Scientist: How does the starting antibody Fv sit on its target, 50S ribosomal protein L29 from Planctomycetota?

The target sequence is MSIQNNHELAVTRKKLRLLEERVATLKGQSAADPHVRALTLRSLKSLVNQLREEIARYTAGMGARSTG

The starting design is VH: EVQLVQSGRGLVRPGGSLRLSCAASGFLLMAFPLSWVRQGPGMGLEWVSTIFPNPSITYYVDSVKGRFTISRDNSKDTLFLHMTSLRAEDTAVYYCAKNNDIDGGLYSVDSWGQGTLVTVSS VL: DIVMTQSPSTLSASVGDRVTITCRASQSISSYLAWYQQKPGKAPKLLMYKASNLHTGVPSRFSGSGSGTEFTLTISSLQTDDFATYYCQKETSLKLTFGPGTKVEIK

Co-folded model of the target and the binder:
Amino acid sequence: MSIQNNHELAVTRKKLRLLEERVATLKGQSAADPHVRALTLRSLKSLVNQLREEIARYTAGMGARSTG
Amino acid sequence: EVQLVQSGRGLVRPGGSLRLSCAASGFLLMAFPLSWVRQGPGMGLEWVSTIFPNPSITYYVDSVKGRFTISRDNSKDTLFLHMTSLRAEDTAVYYCAKNNDIDGGLYSVDSWGQGTLVTVSS
Amino acid sequence: DIVMTQSPSTLSASVGDRVTITCRASQSISSYLAWYQQKPGKAPKLLMYKASNLHTGVPSRFSGSGSGTEFTLTISSLQTDDFATYYCQKETSLKLTFGPGTKVEIK
Repeated sequence: MSIQNNHELAVTRKKLRLLEERVATLKGQSAADPHVRALTLRSLKSLVNQLREEIARYTAGMGARSTG
Repeated sequence: EVQLVQSGRGLVRPGGSLRLSCAASGFLLMAFPLSWVRQGPGMGLEWVSTIFPNPSITYYVDSVKGRFTISRDNSKDTLFLHMTSLRAEDTAVYYCAKNNDIDGGLYSVDSWGQGTLVTVSS
Repeated sequence: DIVMTQSPSTLSASVGDRVTITCRASQSISSYLAWYQQKPGKAPKLLMYKASNLHTGVPSRFSGSGSGTEFTLTISSLQTDDFATYYCQKETSLKLTFGPGTKVEIK
């Protein structure tokens, strides 16, 4: 779903930060099961890209509305 | 605090359908793989299904493949199990489970829902 | 697939006893084993992870050891709160494979 207001933007930015931290943590760890770790990392990176795109769309719309 | 709150119990006839839900709070649900684990009357714990943060990546125990579908709604912090073609042997308490993320992911379950009793009976 | 087994199936003990429960894996799982406690009508609780690490809030009378294919959970002095069923679980792979359980009963 797309971001509709500044509250949702703030929530989405917080989610993105937490996901990026988790990606960094998993990259720095030894893995008990490298296959499961790889699947998890792929999943998280896909979500990171999705949230970045949603933020970019909303902020581009803010720039179009804001004249100030 | 991590909480997993499940939907109420269900009673269905064989061949019937039921959808279980599990609402999460206190952690970022979308960042974790999630599982369903069931326990038949007087039985041990049996893993049922796991869903990854990418919801298209799912795994099932053989006995439920083609009948059960695990899904998640990350915007609502909710995990689901859609069960169809139910059989008497599916009678169990179903638990939703948050996998521990220590040492890179999907190893132990550090939080459990309260359980949902599903009874499949004529 | 890796098969998990536990022994004994049922154990009778008195308060104060030292209790040891064994879990075996059909192939090596290194140290990637968890232990759970479950009381009737309640969800399981995580006790131990990675064979020997105590989960937050678990009393120190619980300890775990082992690696490879054989693991033990020990309760150094059994308390009334410890009468429950205990499950081991392989922490590796895509499947959460559980042992069949060990019921600890009052003697």

Colleague: All structures and binding outcomes here are computed, not measured. Numbering is sequential along each chain, and residues without a VH or VL label are the target's.

VH does most of the work. In CDR-H1, VH Leu28 and Met30 cover a helical patch around Lys15 and Leu19, while VH Ala31 and Phe32 meet Arg22. CDR-H2 lies against Leu39, Thr40, Ser43 and Leu44. From CDR-H3, VH Asp101 forms a salt bridge with Arg22. VL touches Ala32, Asp33 and Val36.

Scientist: In the first round, does VH F52K/G105D with VL T92N tend to improve or spoil binding?

Colleague: It is predicted to spoil it badly, and no reliable pose emerges. VH Phe52 packs against Leu39 and Thr40, while the other two positions contribute little contact. A charge replacing that ring may be costly, but the mutations aren't separated. The starting design stays.

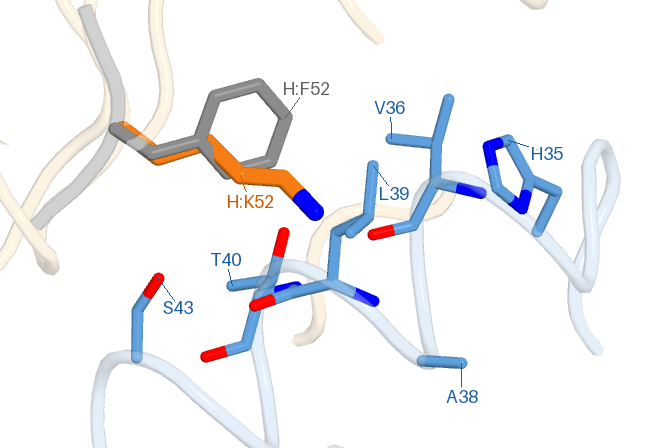
VH F52K, overlaid on the earlier pose near Leu39 and Thr40, with the old side chain gray, the new one orange and target residues blue. Throughout, dashed lines are the polar contacts of just the one model drawn; the text follows the consensus of the predictions, so the two can differ.

Scientist: Does VH D101W bind better than the best design so far?

Colleague: No, predicted binding declines. Tryptophan lies against Arg22, Leu26 and Thr40 but gives up the salt bridge, and VH Met30 loses Lys15 and Leu47. The added bulk apparently cannot repay those losses, so aspartate stays.

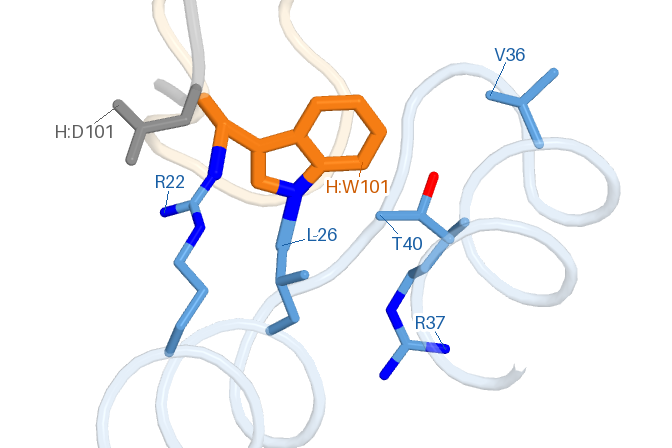
VH D101W beside Arg22, Leu26 and Thr40.

Scientist: Is VH D101V/L106S with VL T92S likely to gain or lose affinity?

Colleague: Likely to lose it. VH Val101 has a backbone hydrogen bond to Arg22 in place of the salt bridge, and the other two positions make little or no contact before or after. Losing the charge is a plausible cause, though not isolated. None is kept.

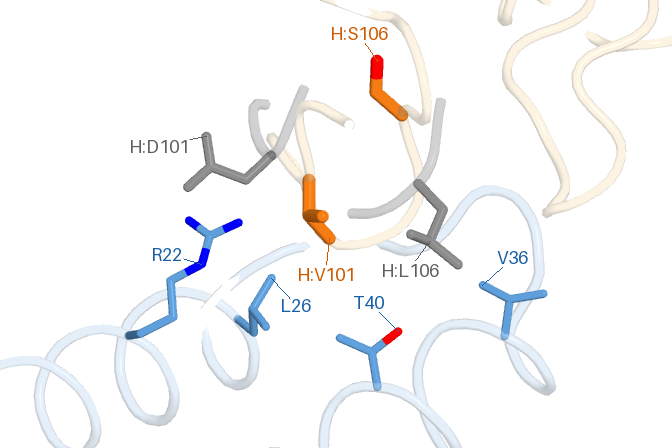
VH D101V/L106S with Arg22, Leu26, Val36 and Thr40.

Scientist: Does VL L94I help or hurt?

Colleague: Neither, by the prediction. Isoleucine covers Val36 as leucine does, consistent with two similar hydrophobic side chains being interchangeable here. Leucine stays.

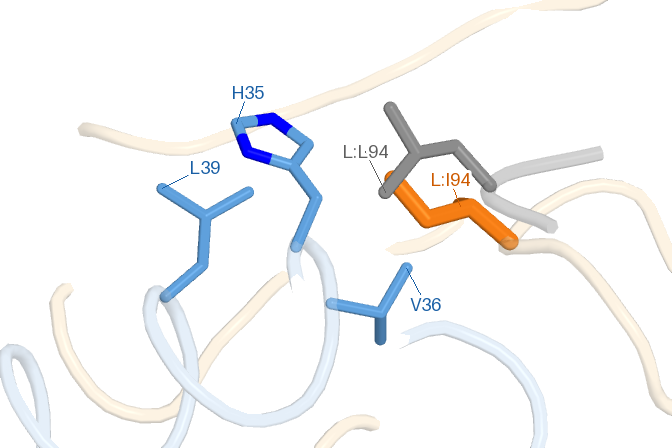
VL L94I near His35, Val36 and Leu39.

Scientist: Does VH P33H improve on the best design so far?

Colleague: Yes, predicted binding improves greatly. Proline only grazes Thr40, whereas histidine packs against it and forms a hydrogen bond. A polar ring can both fill space and partner a threonine hydroxyl, which probably explains the gain. VH His33 is carried forward.

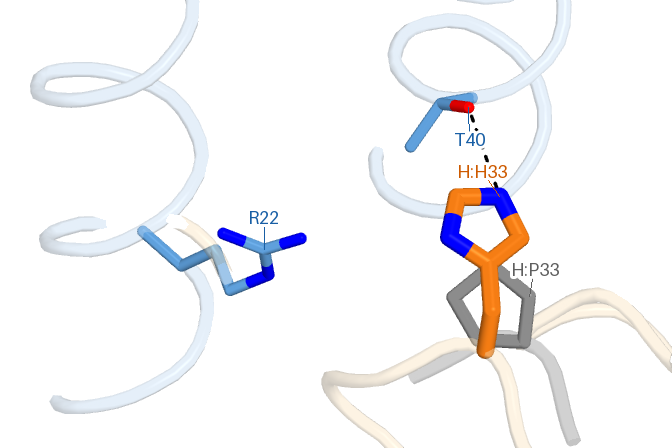
VH P33H with Arg22 and Thr40.

Scientist: Would VH L106W gain or lose affinity?

Colleague: Expected affinity holds about level. Leucine has no stable contact, while tryptophan reaches Leu26, Ala31, Arg37 and Thr40 and hydrogen-bonds to the Ser30 backbone. Neighboring VH Tyr107 also gains contacts. The contacts don't explain why this brings no benefit, and it isn't kept.

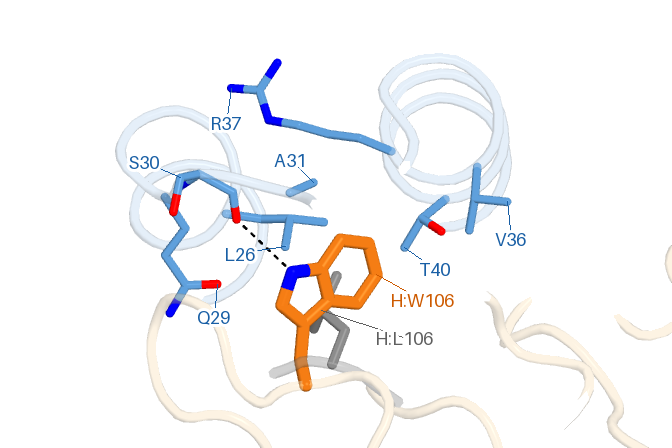
VH L106W among Leu26, Ser30, Ala31, Arg37 and Thr40.

Scientist: Does VH F52Q/N54T with VL E91V improve or spoil binding?

Colleague: It is predicted to spoil it. VH Gln52 trades the ring's packing on Leu39 and Thr40 for a hydrogen bond to Thr40. VH Thr54 adds a bond to Ser43 and reaches Leu47, while VL position 91 still only brushes Ala32. The lost aromatic surface may outweigh these additions, and all three are dropped.

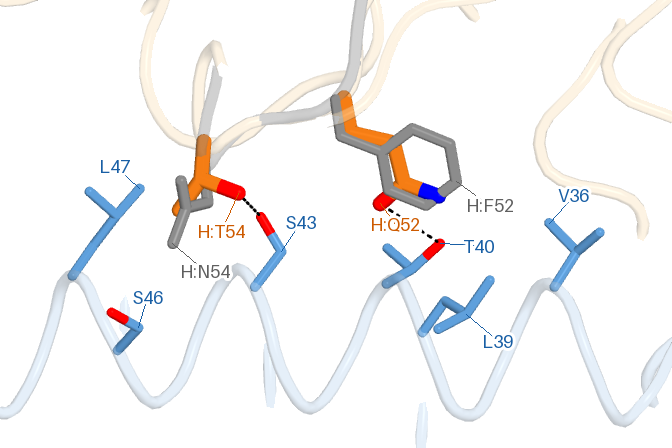
VH F52Q/N54T along Leu39, Thr40, Ser43 and Leu47.

Scientist: Does VH L28M beat the best design so far?

Colleague: No, modelled binding weakens. Leucine spans Lys15, Leu18 and Leu19, but methionine holds only Lys15. VH Met30, Phe32 and Pro53 lose contacts too. Leucine's branched shape seems to seat this region better, so it stays.

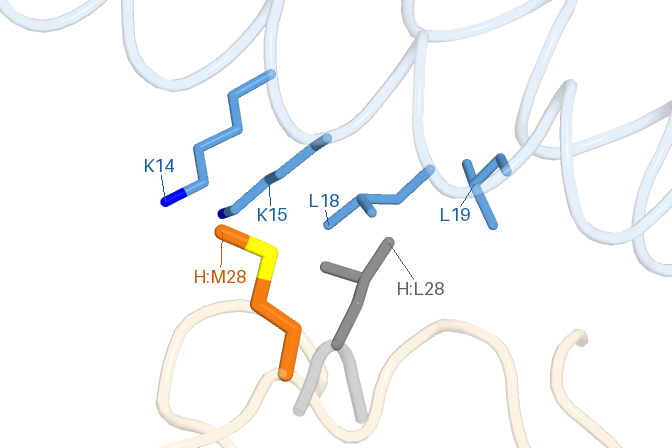
VH L28M near Lys15, Leu18 and Leu19.

Scientist: Is affinity likely to rise or fall with VH L34M/S56D/I102Y?

Colleague: Likely to rise. VH Ile102 barely reaches Gln29, whereas the tyrosine hydrogen-bonds to it through the backbone. VH positions 34 and 56 have no lasting contact either way, and VH Pro53 slips off Ser43. Altered loop shape could be responsible, but no single mutation can take credit. All three are carried forward.

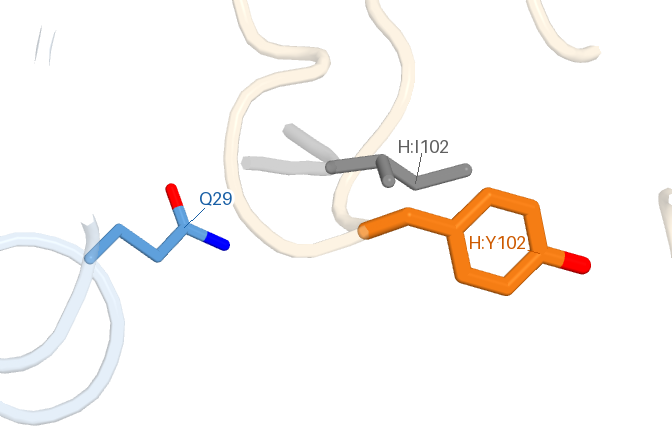
VH I102Y beside Gln29.

Scientist: Does VH P53R/N100E/Y107R strengthen or weaken binding?

Colleague: It weakens it sharply in the prediction, leaving no dependable pose. In the best design so far, VH Pro53 rests on Leu44, VH Tyr107 covers Ala32 and Val36, and VH Asn100 grazes Arg22. Charged arginines probably suit those nonpolar surfaces poorly, though the culprit is uncertain. Nothing is kept.

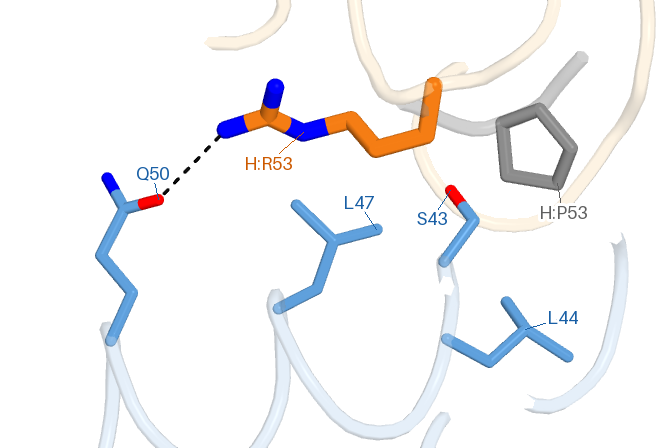
VH P53R near Ser43, Leu44 and Leu47.

Scientist: Is VH F32Y/P55G/D101E an advance on the best design so far?

Colleague: Yes, predicted binding improves. By now VH Asp101 only skims Arg22 and Gln29. Glutamate, one carbon longer, restores the Arg22 salt bridge, packs on Leu26 and makes a backbone hydrogen bond to Gln29. VH Tyr32 retains the packing on Arg22. VH Gly55 makes no steady contact, although neighboring VH Asn54 gains a bond to Ser43. Glutamate's reach is an appealing explanation, but isn't isolated. All three are carried forward.

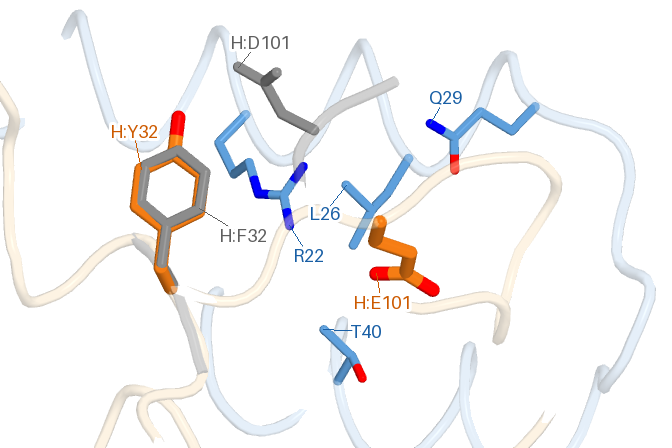
VH F32Y/D101E with Arg22, Leu26 and Gln29, the old binder overlaid on the new pose.

Scientist: Should VH L28I/Y102V/L106K gain or lose affinity?

Colleague: Probably neither. VH Ile28 keeps Lys15 and Leu18 but loses Leu19, VH Val102 gives up a faint contact with Gln29, and VH Lys106 touches Ala32 as leucine now does. VH Glu101 loses its Gln29 bond, while VH Asn74 and Asp77 pick up Lys15. Gains and losses may cancel, and the set isn't adopted.

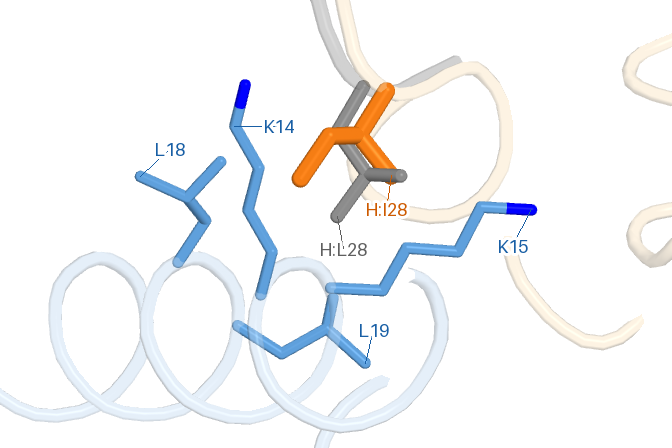
VH L28I with Lys15, Leu18 and Leu19.

Scientist: Does VH Y102L/L106I with VL Y32M help or harm binding?

Colleague: The prediction shows little difference. VH Ile106 and VL Met32 largely release Ala32, VH position 102 still just brushes Gln29, and VH Glu101 again loses its bond there. These contacts with the target's loop appear dispensable. The best design so far stands.

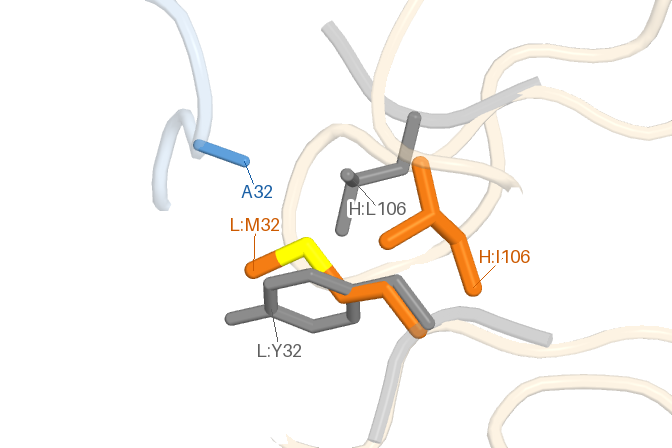
VL Y32M and VH L106I around Ala32.

Scientist: Does VH L28F/P53D/E101D bind better than the best design so far?

Colleague: No, predicted binding falls steeply. VH Phe28 reaches toward Val11 and Lys14 and leaves Leu19. VH Asp53 bonds to Ser43 and touches Leu47 but abandons Leu44, while VH Asn54 loses its Ser43 bonds and VH Phe52 leaves Thr40. The shorter VH Asp101 loses the Arg22 salt bridge. Several anchors suffer together, so blame can't be assigned. None is kept.

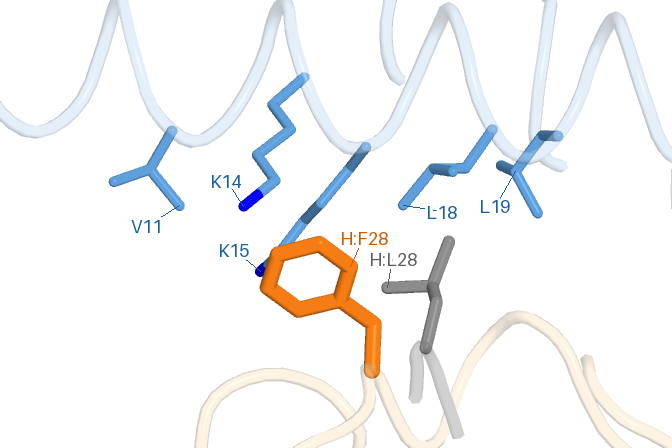
VH L28F with Val11, Lys14, Lys15, Leu18 and Leu19.

Scientist: Is VH P53W/E101N/Y102T likely to gain or lose affinity?

Colleague: Likely to lose a great deal, with no trustworthy pose. Tryptophan may be too bulky where VH Pro53 meets Ser43 and Leu44, and neutral asparagine cannot replace the VH Glu101 salt bridge. VH Tyr102 has little contact to lose. These explanations remain inferences, and the set is dropped.

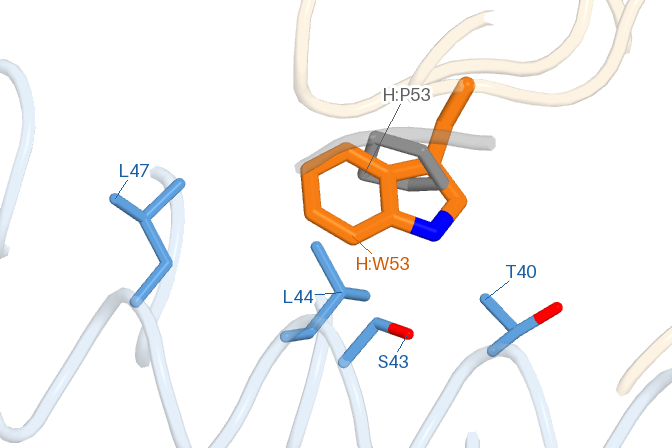
VH P53W near Thr40, Ser43, Leu44 and Leu47.

Scientist: Which design comes out best overall?

Colleague: The one carrying VH F32Y/P33H/L34M/P55G/S56D/D101E/I102Y, with VL unchanged. It has a confidently modelled interface and is predicted to bind far better than the start.

Its sequence is VH: EVQLVQSGRGLVRPGGSLRLSCAASGFLLMAYHMSWVRQGPGMGLEWVSTIFPNGDITYYVDSVKGRFTISRDNSKDTLFLHMTSLRAEDTAVYYCAKNNEYDGGLYSVDSWGQGTLVTVSS VL: DIVMTQSPSTLSASVGDRVTITCRASQSISSYLAWYQQKPGKAPKLLMYKASNLHTGVPSRFSGSGSGTEFTLTISSLQTDDFATYYCQKETSLKLTFGPGTKVEIK

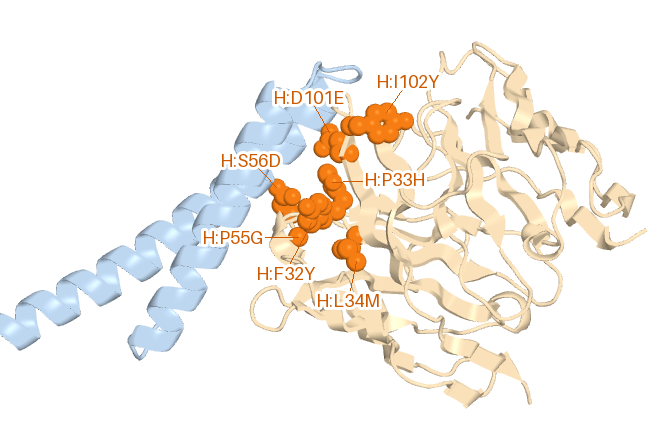
The final complex, with the target pale blue, the binder pale orange and side chains that differ from the start as orange spheres.

Scientist: What does this target want from a binder?

Colleague: The predictions favor a close fit to its helices. The clearest gain comes from histidine at VH 33, packing and hydrogen-bonding against Thr40. They also favor a branched aliphatic side chain at VH 28 over Lys15, Leu18 and Leu19, and an acid at VH 101 that reaches Arg22, with glutamate in the best design. That design also has an aromatic ring at VH 32 against Arg22, phenylalanine at VH 52 over Leu39 and Thr40, compact proline at VH 53 on Leu44, and asparagine at VH 54 bonding to Ser43 and Ser46.

VH 106 and VL 94 tolerate some variation, and extra contacts alone don't ensure a predicted gain. The predictions argue against methionine at VH 28 and against removing the acid at VH 101. Less certainly, since those mutations only come in combinations, they discourage polar replacements at VH 52 and charged or bulky ones at VH 53.